User: The target is a DUF1971 domain-containing protein from Sneathiella: MADPFQNLTKYSETPVFTEKSVPKSLQAAHSTKPGVWGKLCVLTGGLEFVLEAPVPVATFIQSGNHAVIEPTVRHHVQVTQPVTFKVEFYRG
The starting binder is an antibody Fv: VH: EVQLQQSGTVLARPGASVKMSCKASGYEFKDYAIHWVKQRPGQGLEWIGTIDLLIRYISYNQKFKGKAKLTAVTSASTAYMEVSSLTNEDSAVYYCTRETFFGEISFEYWGQGTSVTVSS VL: DVLMTQTPLSLPVSLGDQASISCRSSQSLLYSNGENYLEWYLQKPGQSPKLLIYKASNRLSGVPDRFSGSGSGTDFTLKISRVEAEDLGVYYCFQTAYEYTFGGGTKLEIK

The two are predicted to dock like this:
Amino acid sequence: MADPFQNLTKYSETPVFTEKSVPKSLQAAHSTKPGVWGKLCVLTGGLEFVLEAPVPVATFIQSGNHAVIEPTVRHHVQVTQPVTFKVEFYRG
Amino acid sequence: EVQLQQSGTVLARPGASVKMSCKASGYEFKDYAIHWVKQRPGQGLEWIGTIDLLIRYISYNQKFKGKAKLTAVTSASTAYMEVSSLTNEDSAVYYCTRETFFGEISFEYWGQGTSVTVSS
Amino acid sequence: DVLMTQTPLSLPVSLGDQASISCRSSQSLLYSNGENYLEWYLQKPGQSPKLLIYKASNRLSGVPDRFSGSGSGTDFTLKISRVEAEDLGVYYCFQTAYEYTFGGGTKLEIK
Repeated sequence: MADPFQNLTKYSETPVFTEKSVPKSLQAAHSTKPGVWGKLCVLTGGLEFVLEAPVPVATFIQSGNHAVIEPTVRHHVQVTQPVTFKVEFYRG
Repeated sequence: EVQLQQSGTVLARPGASVKMSCKASGYEFKDYAIHWVKQRPGQGLEWIGTIDLLIRYISYNQKFKGKAKLTAVTSASTAYMEVSSLTNEDSAVYYCTRETFFGEISFEYWGQGTSVTVSS
Repeated sequence: DVLMTQTPLSLPVSLGDQASISCRSSQSLLYSNGENYLEWYLQKPGQSPKLLIYKASNRLSGVPDRFSGSGSGTDFTLKISRVEAEDLGVYYCFQTAYEYTFGGGTKLEIK
């Protein structure tokens, strides 16, 4: 299992979000631009990370784990319980 | 409704600086990016740079590094651009426009533009 | 930097004509997901630019179906099937696959 971030450079990150502060844009289907990878890091609690295509797949991400946001892949989060998380952004 | 209201026309002397503003309303300012675009009279559009408040990142077109400086005040929902060391080449209309970092489209909402005229 | 070249620079038309505007990029805008990261904007006299087409061929909501975008890779076309007075202005192509760049513009005007 390859680590997609191993040959990438982190260049930015969001603030820590909570279930009350998560942006609406993260909760509707969206994507990053070409070449931009995201690492969605759950710090406390958990959330659902939903990949949209070709068949929607939801994965529950708990504290200490992360989801991979591949460039241009449509996704969103569903927040139904207390959580803190951030997104780190990487590029080559 | 999303609106970007830009500051008024500026008449300036060569060598001075101008700081213009872009006040946002109708959305959560800190969750989006503001981009700036230059248009000289009778000419095309040039992308200057971005200040992305969601990912806390600032990036410039290489041509404008050292010429333009982007800042924002989140509590005032306002982005700023300062253009320094003005010359006649800086006479232009400057637009701000919004982009979601996670969007499939780029510049759906634009300010009305700020006209800057540099003359001796 | 990706160079975006539009032709023609000026396109005189009569109302009701079909118009065709070309955009060529110095690098392919086709990404591995099969999408072309190319947009079309219209700037009417005295106004801010308005987005018409995204990802080469998708019309933004509210854009009339007389506008169509096509092409892939390095060569793109915007067509207007029947030009109306409200369509007059300058059209710009715009790429987002790399550091953002606009084309030089094509002025659509009444002859």
Where do they meet?

Expert: Every structure and binding effect described here is computed, not measured. Numbering is sequential along each chain; H: and L: mark the binder's heavy and light chains, and target residues have no prefix.

CDR-H2 lies against the stretch from Y11 to F17 and the strand carrying F89 and R91. CDR-H3 brings phenylalanines to L26, H30 and F89, and glutamates to K33 and R74. CDR-H1 touches P23, while CDR-L1 covers the loops around P34 and T72.

User: Each round is compared with the best design so far, the reference. Does H:D52N/H:I105T damage the interface?

Expert: Yes, predicted binding suffers badly. Neither H:D52 in CDR-H2 nor H:I105 in CDR-H3 has a steady target contact, and the variant cannot be placed reliably. One or both may support loop shape, but their effects are inseparable here.

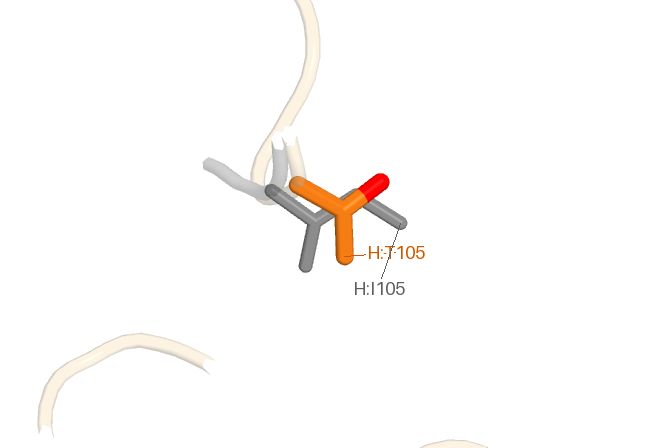
H:I105T, with no target residue near enough to draw; close-ups show old side chains gray, new ones orange and target residues blue. Here and below, any dashes link polar atoms that lie close in one sampled model; a bond that most other predictions lack is treated as absent in the text.

User: Should I expect L:A97L to boost binding?

Expert: Yes, a boost is predicted. This CDR-L3 alanine makes no lasting contact, whereas leucine reaches P34. The added nonpolar packing seems to outweigh the loss of a backbone hydrogen bond between H:F102 and S31. This variant becomes the reference.

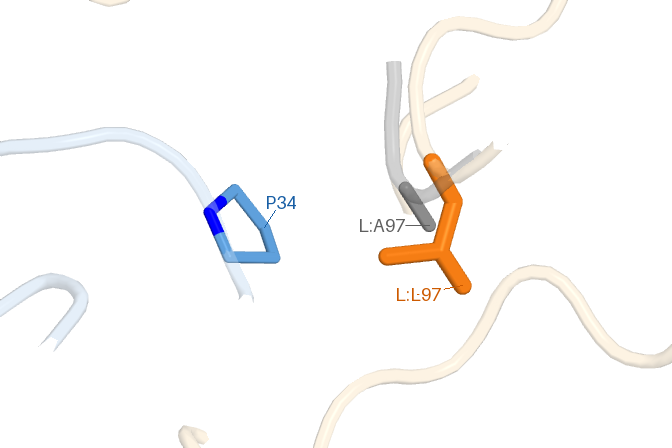
L:A97L beside target P34.

User: Relative to that reference, is H:Y57D tighter or looser?

Expert: Neither; predicted affinity is about the same, so the reference stays. The CDR-H2 tyrosine rests against Y11 and S12 and hydrogen-bonds to R91. Aspartate only grazes Y11 and S12, and H:I55 loses touch with S12. A negative charge near R91 might compensate, though no salt bridge appears.

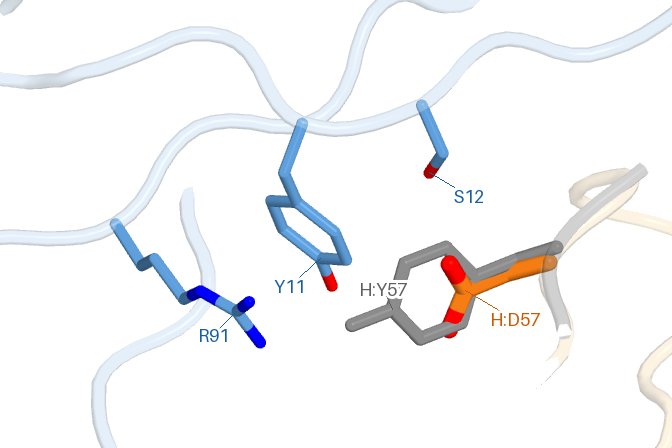
H:Y57D with target Y11, S12 and R91.

User: Good or bad for binding: H:F101L?

Expert: Bad, by prediction. In the reference, this CDR-H3 phenylalanine lies against F89 while its backbone hydrogen-bonds to K33. Leucine keeps the F89 contact but loses the bond, suggesting that the ring helps position the backbone.

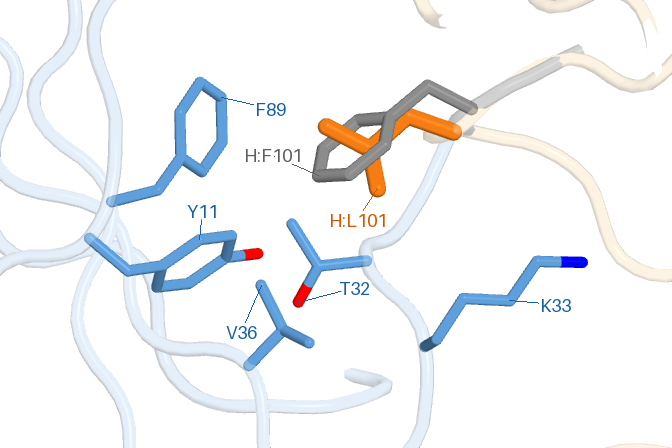
H:F101L among target Y11, T32, K33, V36 and F89.

User: Can you tell me whether H:F102V harms the interface?

Expert: Yes, binding is expected to suffer. This CDR-H3 ring spans L26, H30, T32 and F89, while the shorter valine reaches only H30. H:F101 also lets go of F89, and H:I55 of S12. New contacts, H:D31 with S25, H:L54 with P23 and H:I105 with K33, apparently cannot make up the difference.

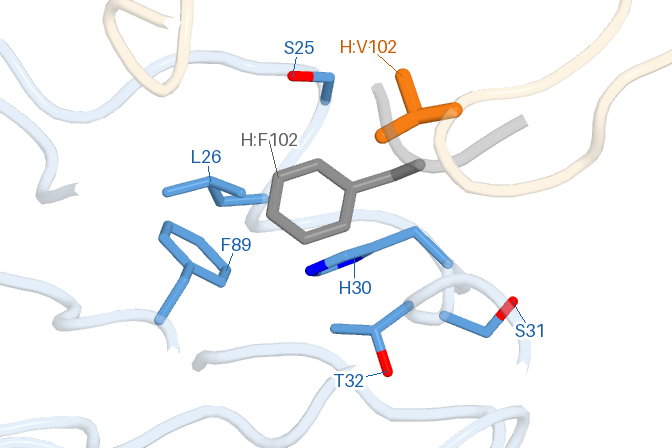
H:F102V among target L26, H30, S31, T32 and F89.

User: Is H:Y57F/H:E99D likely to strengthen binding?

Expert: No, expect a decline. Phenylalanine still meets Y11 and S12 but lacks the hydroxyl that bonds to R91. In CDR-H3, aspartate preserves the salt bridge to K33 with a shorter reach. Either mutation could carry the cost.

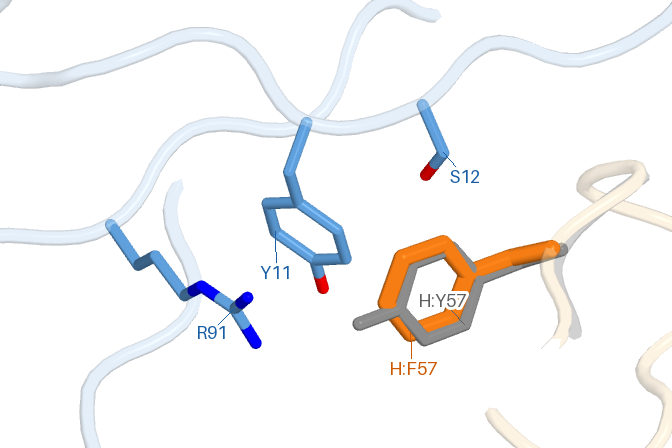
H:Y57F with target Y11, S12 and R91.

User: Does H:D31L make a tighter or a looser binder?

Expert: Far looser, as modelled. The CDR-H1 aspartate sits against P23; with leucine, no trustworthy bound arrangement emerges. That contact alone does not explain so large a loss, since leucine can ordinarily pack against proline.

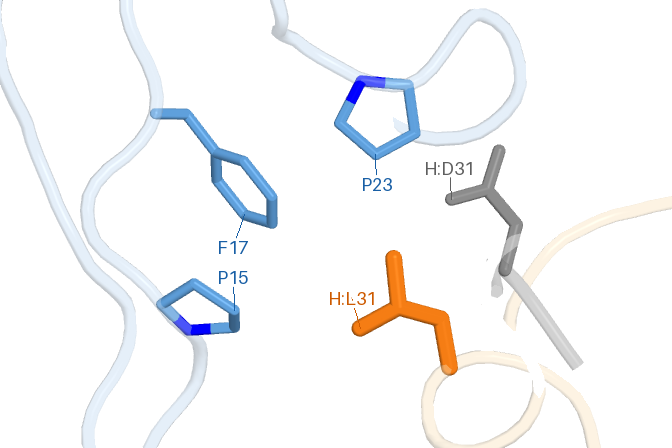
H:D31L near target P15, F17 and P23.

User: Is H:D31Y/H:F101S good or bad for binding?

Expert: Very bad, in the prediction. Tyrosine keeps the P23 contact and adds a hydrogen bond to the backbone of S21. The small, polar serine gives up both F89 and K33, and H:R56 loses its salt bridge to E13. Removing the ring plausibly contributes, but the tyrosine may hurt too.

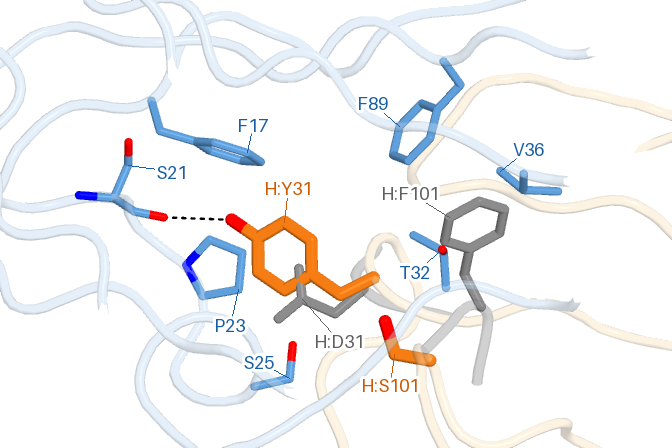
H:D31Y/H:F101S with target residues including S21, P23 and F89.

User: Would H:Y57A damage the interface?

Expert: Yes, computed binding weakens. Alanine merely brushes S12, giving up tyrosine's packing and its bond to R91. Aspartate sheds those too without a penalty, so the difference may be that alanine offers neither a ring nor a charge suited to the nearby arginine.

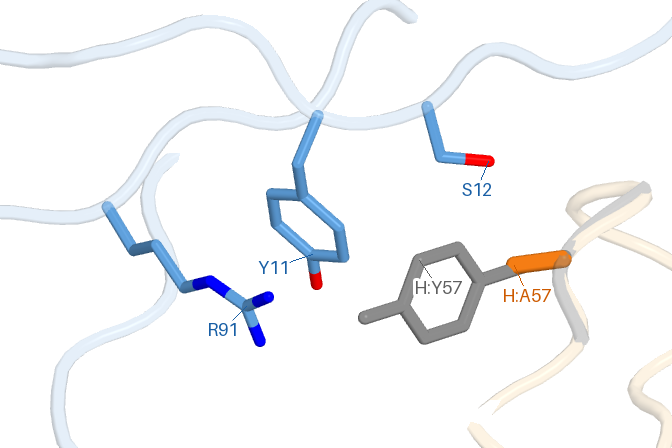
H:Y57A with target Y11, S12 and R91.

User: Should I expect a gain from H:Y57F/L:Y31V?

Expert: No, expect a steep decline. In CDR-L1, L:Y31 lies against P34 and T72 and hydrogen-bonds to the backbone of G35. Valine has neither its reach nor its hydroxyl, and H:Y57F removes the hydroxyl serving R91. The variant's placement is too uncertain to show which loss matters more.

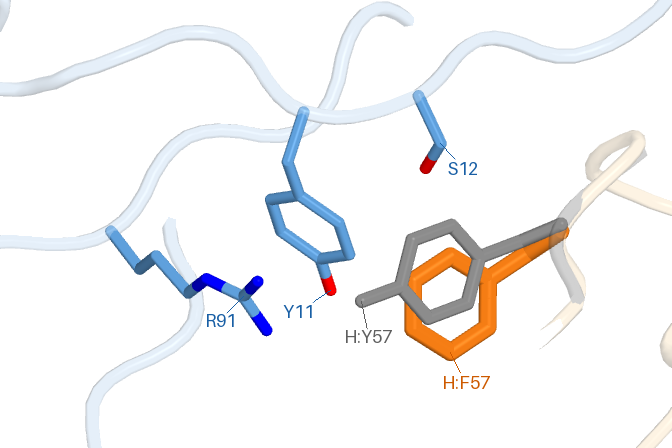
H:Y57F laid onto the earlier design's pose, with target Y11, S12 and R91.

User: Against the reference, is H:T100D/L:E35D tighter or looser?

Expert: Tighter, by prediction. In CDR-H3, threonine grazes K33, and aspartate grazes both S25 and K33. The CDR-L1 position makes no steady contact before or after. Elsewhere, H:L54 gains packing against F17 and H:F101 against K33, while H:I55 leaves S12. Extra negative charge near K33 may help the loop settle, but neither mutation is tested alone. Both join L:A97L in the new reference.

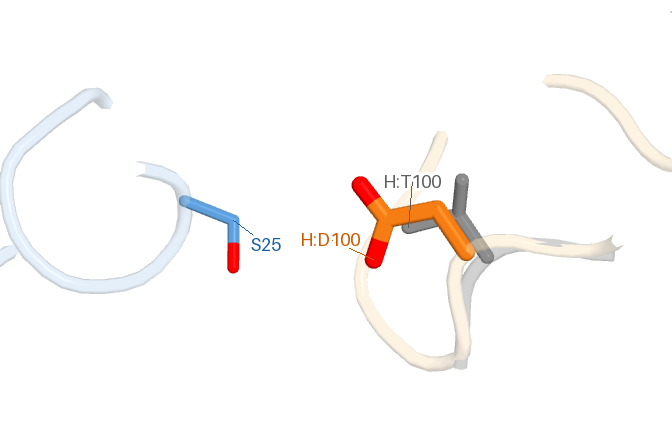
H:T100D beside target S25.

User: Good or bad: H:D31Y on its own?

Expert: Very bad for predicted binding. Aspartate touches P23, whereas the tyrosine variant finds no dependable fit. Together with the leucine result, this suggests that the position needs aspartate's small size or charge, although the contacts do not reveal why.

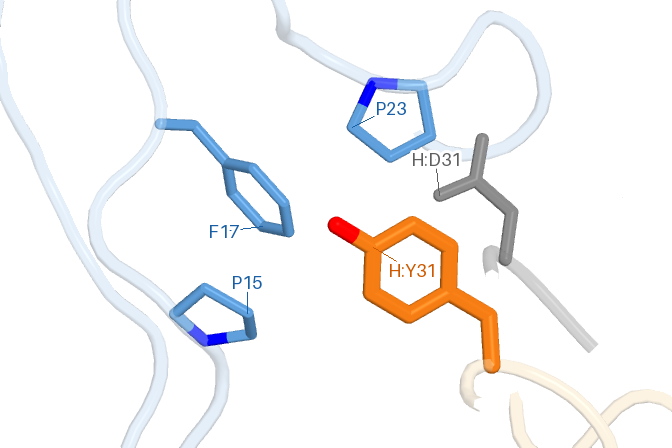
H:D31Y near target P15, F17 and P23.

User: Does H:S106D/L:L60F hurt the interface?

Expert: Yes, modelled binding suffers. The CDR-H3 serine has no steady contact, and aspartate gains a salt bridge to K33. However, H:F101 shifts toward K24 and S25, abandoning F89 and both its packing and hydrogen bond with K33. The new bridge may displace it, though the CDR-L2 mutation, with no steady target contact either way, could act indirectly.

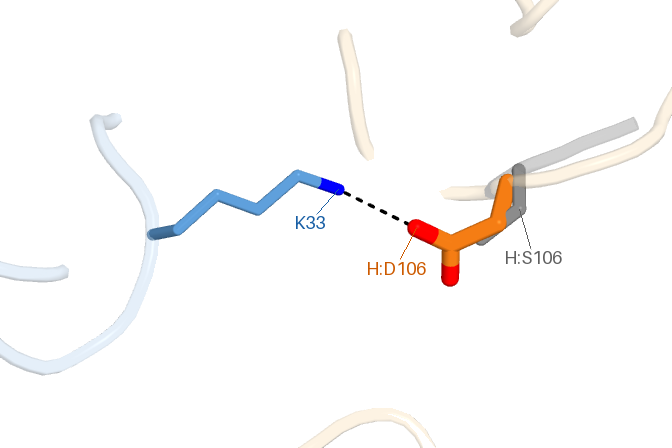
H:S106D beside target K33.

User: Would H:I55N/L:Y31D boost binding?

Expert: No, a large drop is predicted. In CDR-H2, H:I55 packs against F89 and forms a backbone-to-backbone hydrogen bond with E13, while L:Y31 engages P34, G35 and T72. Small polar replacements probably suit these packing roles poorly, but the variant yields no reliable complex to inspect, and neither mutation can be singled out.

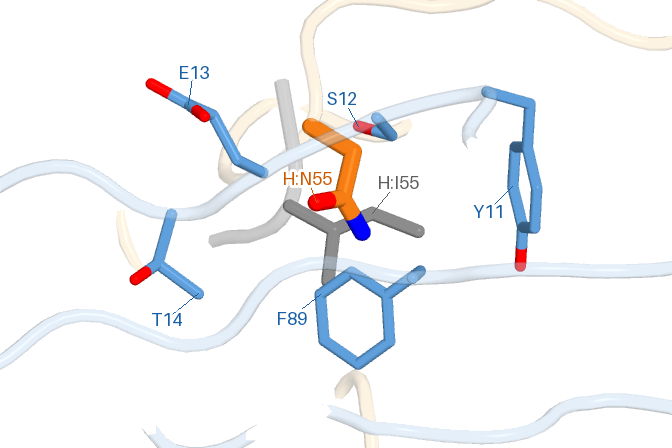
H:I55N with target Y11, S12, E13, T14 and F89.

User: Is H:D31Y/H:Y57I tighter or looser than the reference?

Expert: Much looser, as computed. The original residues contact P23 and the Y11, S12 and R91 patch, respectively; where their replacements sit is unclear. H:D31Y alone already causes a large loss, so this says little about isoleucine.

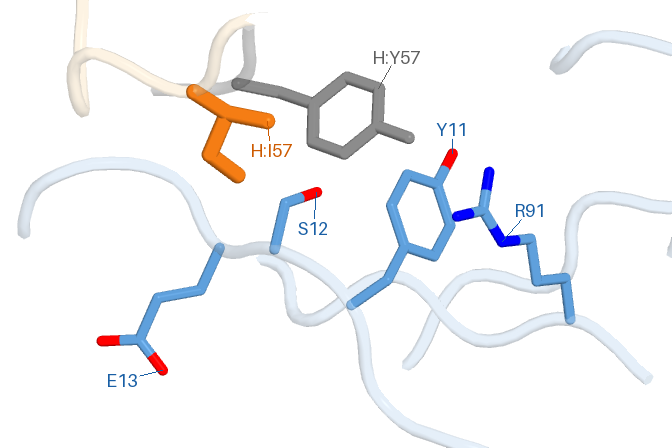
H:Y57I laid onto the earlier design's pose, with target Y11, S12, E13 and R91.

User: Which design comes out best overall?

Expert: The one carrying H:T100D/L:E35D/L:A97L: VH: EVQLQQSGTVLARPGASVKMSCKASGYEFKDYAIHWVKQRPGQGLEWIGTIDLLIRYISYNQKFKGKAKLTAVTSASTAYMEVSSLTNEDSAVYYCTREDFFGEISFEYWGQGTSVTVSS VL: DVLMTQTPLSLPVSLGDQASISCRSSQSLLYSNGDNYLEWYLQKPGQSPKLLIYKASNRLSGVPDRFSGSGSGTDFTLKISRVEAEDLGVYYCFQTLYEYTFGGGTKLEIK

It is predicted to bind far better than the start, with moderate confidence in its modelled interface.

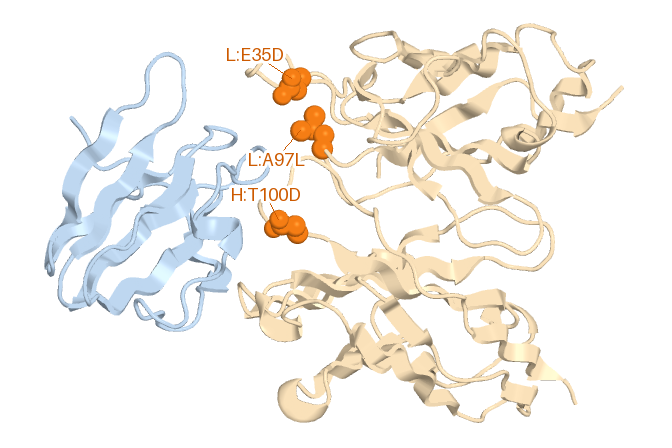
The whole final complex, with the target pale blue, the binder pale orange and the H:T100D/L:E35D/L:A97L side chains as orange spheres.

User: What does this target want from a binder?

Expert: The predictions favor aromatic rings at H:F101 and H:F102, covering F89 and the surface around L26 and H30. Around P34, they favor the nonpolar reach of L:L97, alongside L:Y31 and L:Y37. The best design also pairs charges, H:E99 with K33, H:E104 with R74 and H:R56 with E13, and keeps the hydrophobic H:L54 and H:I55 against F17 and F89. H:T100D and L:E35D are supported only as a pair.

They also favor keeping aspartate at H:D31 and tyrosine at H:Y57, where aspartate is tolerated but alanine is costly. They argue against bulky hydrophobic replacements for H:D31, smaller side chains at either CDR-H3 phenylalanine and, from paired mutations only, replacing L:Y31 or H:I55. A new hydrogen bond or salt bridge appears to be a poor trade when it comes with the loss of H:F101's hold on F89 and K33.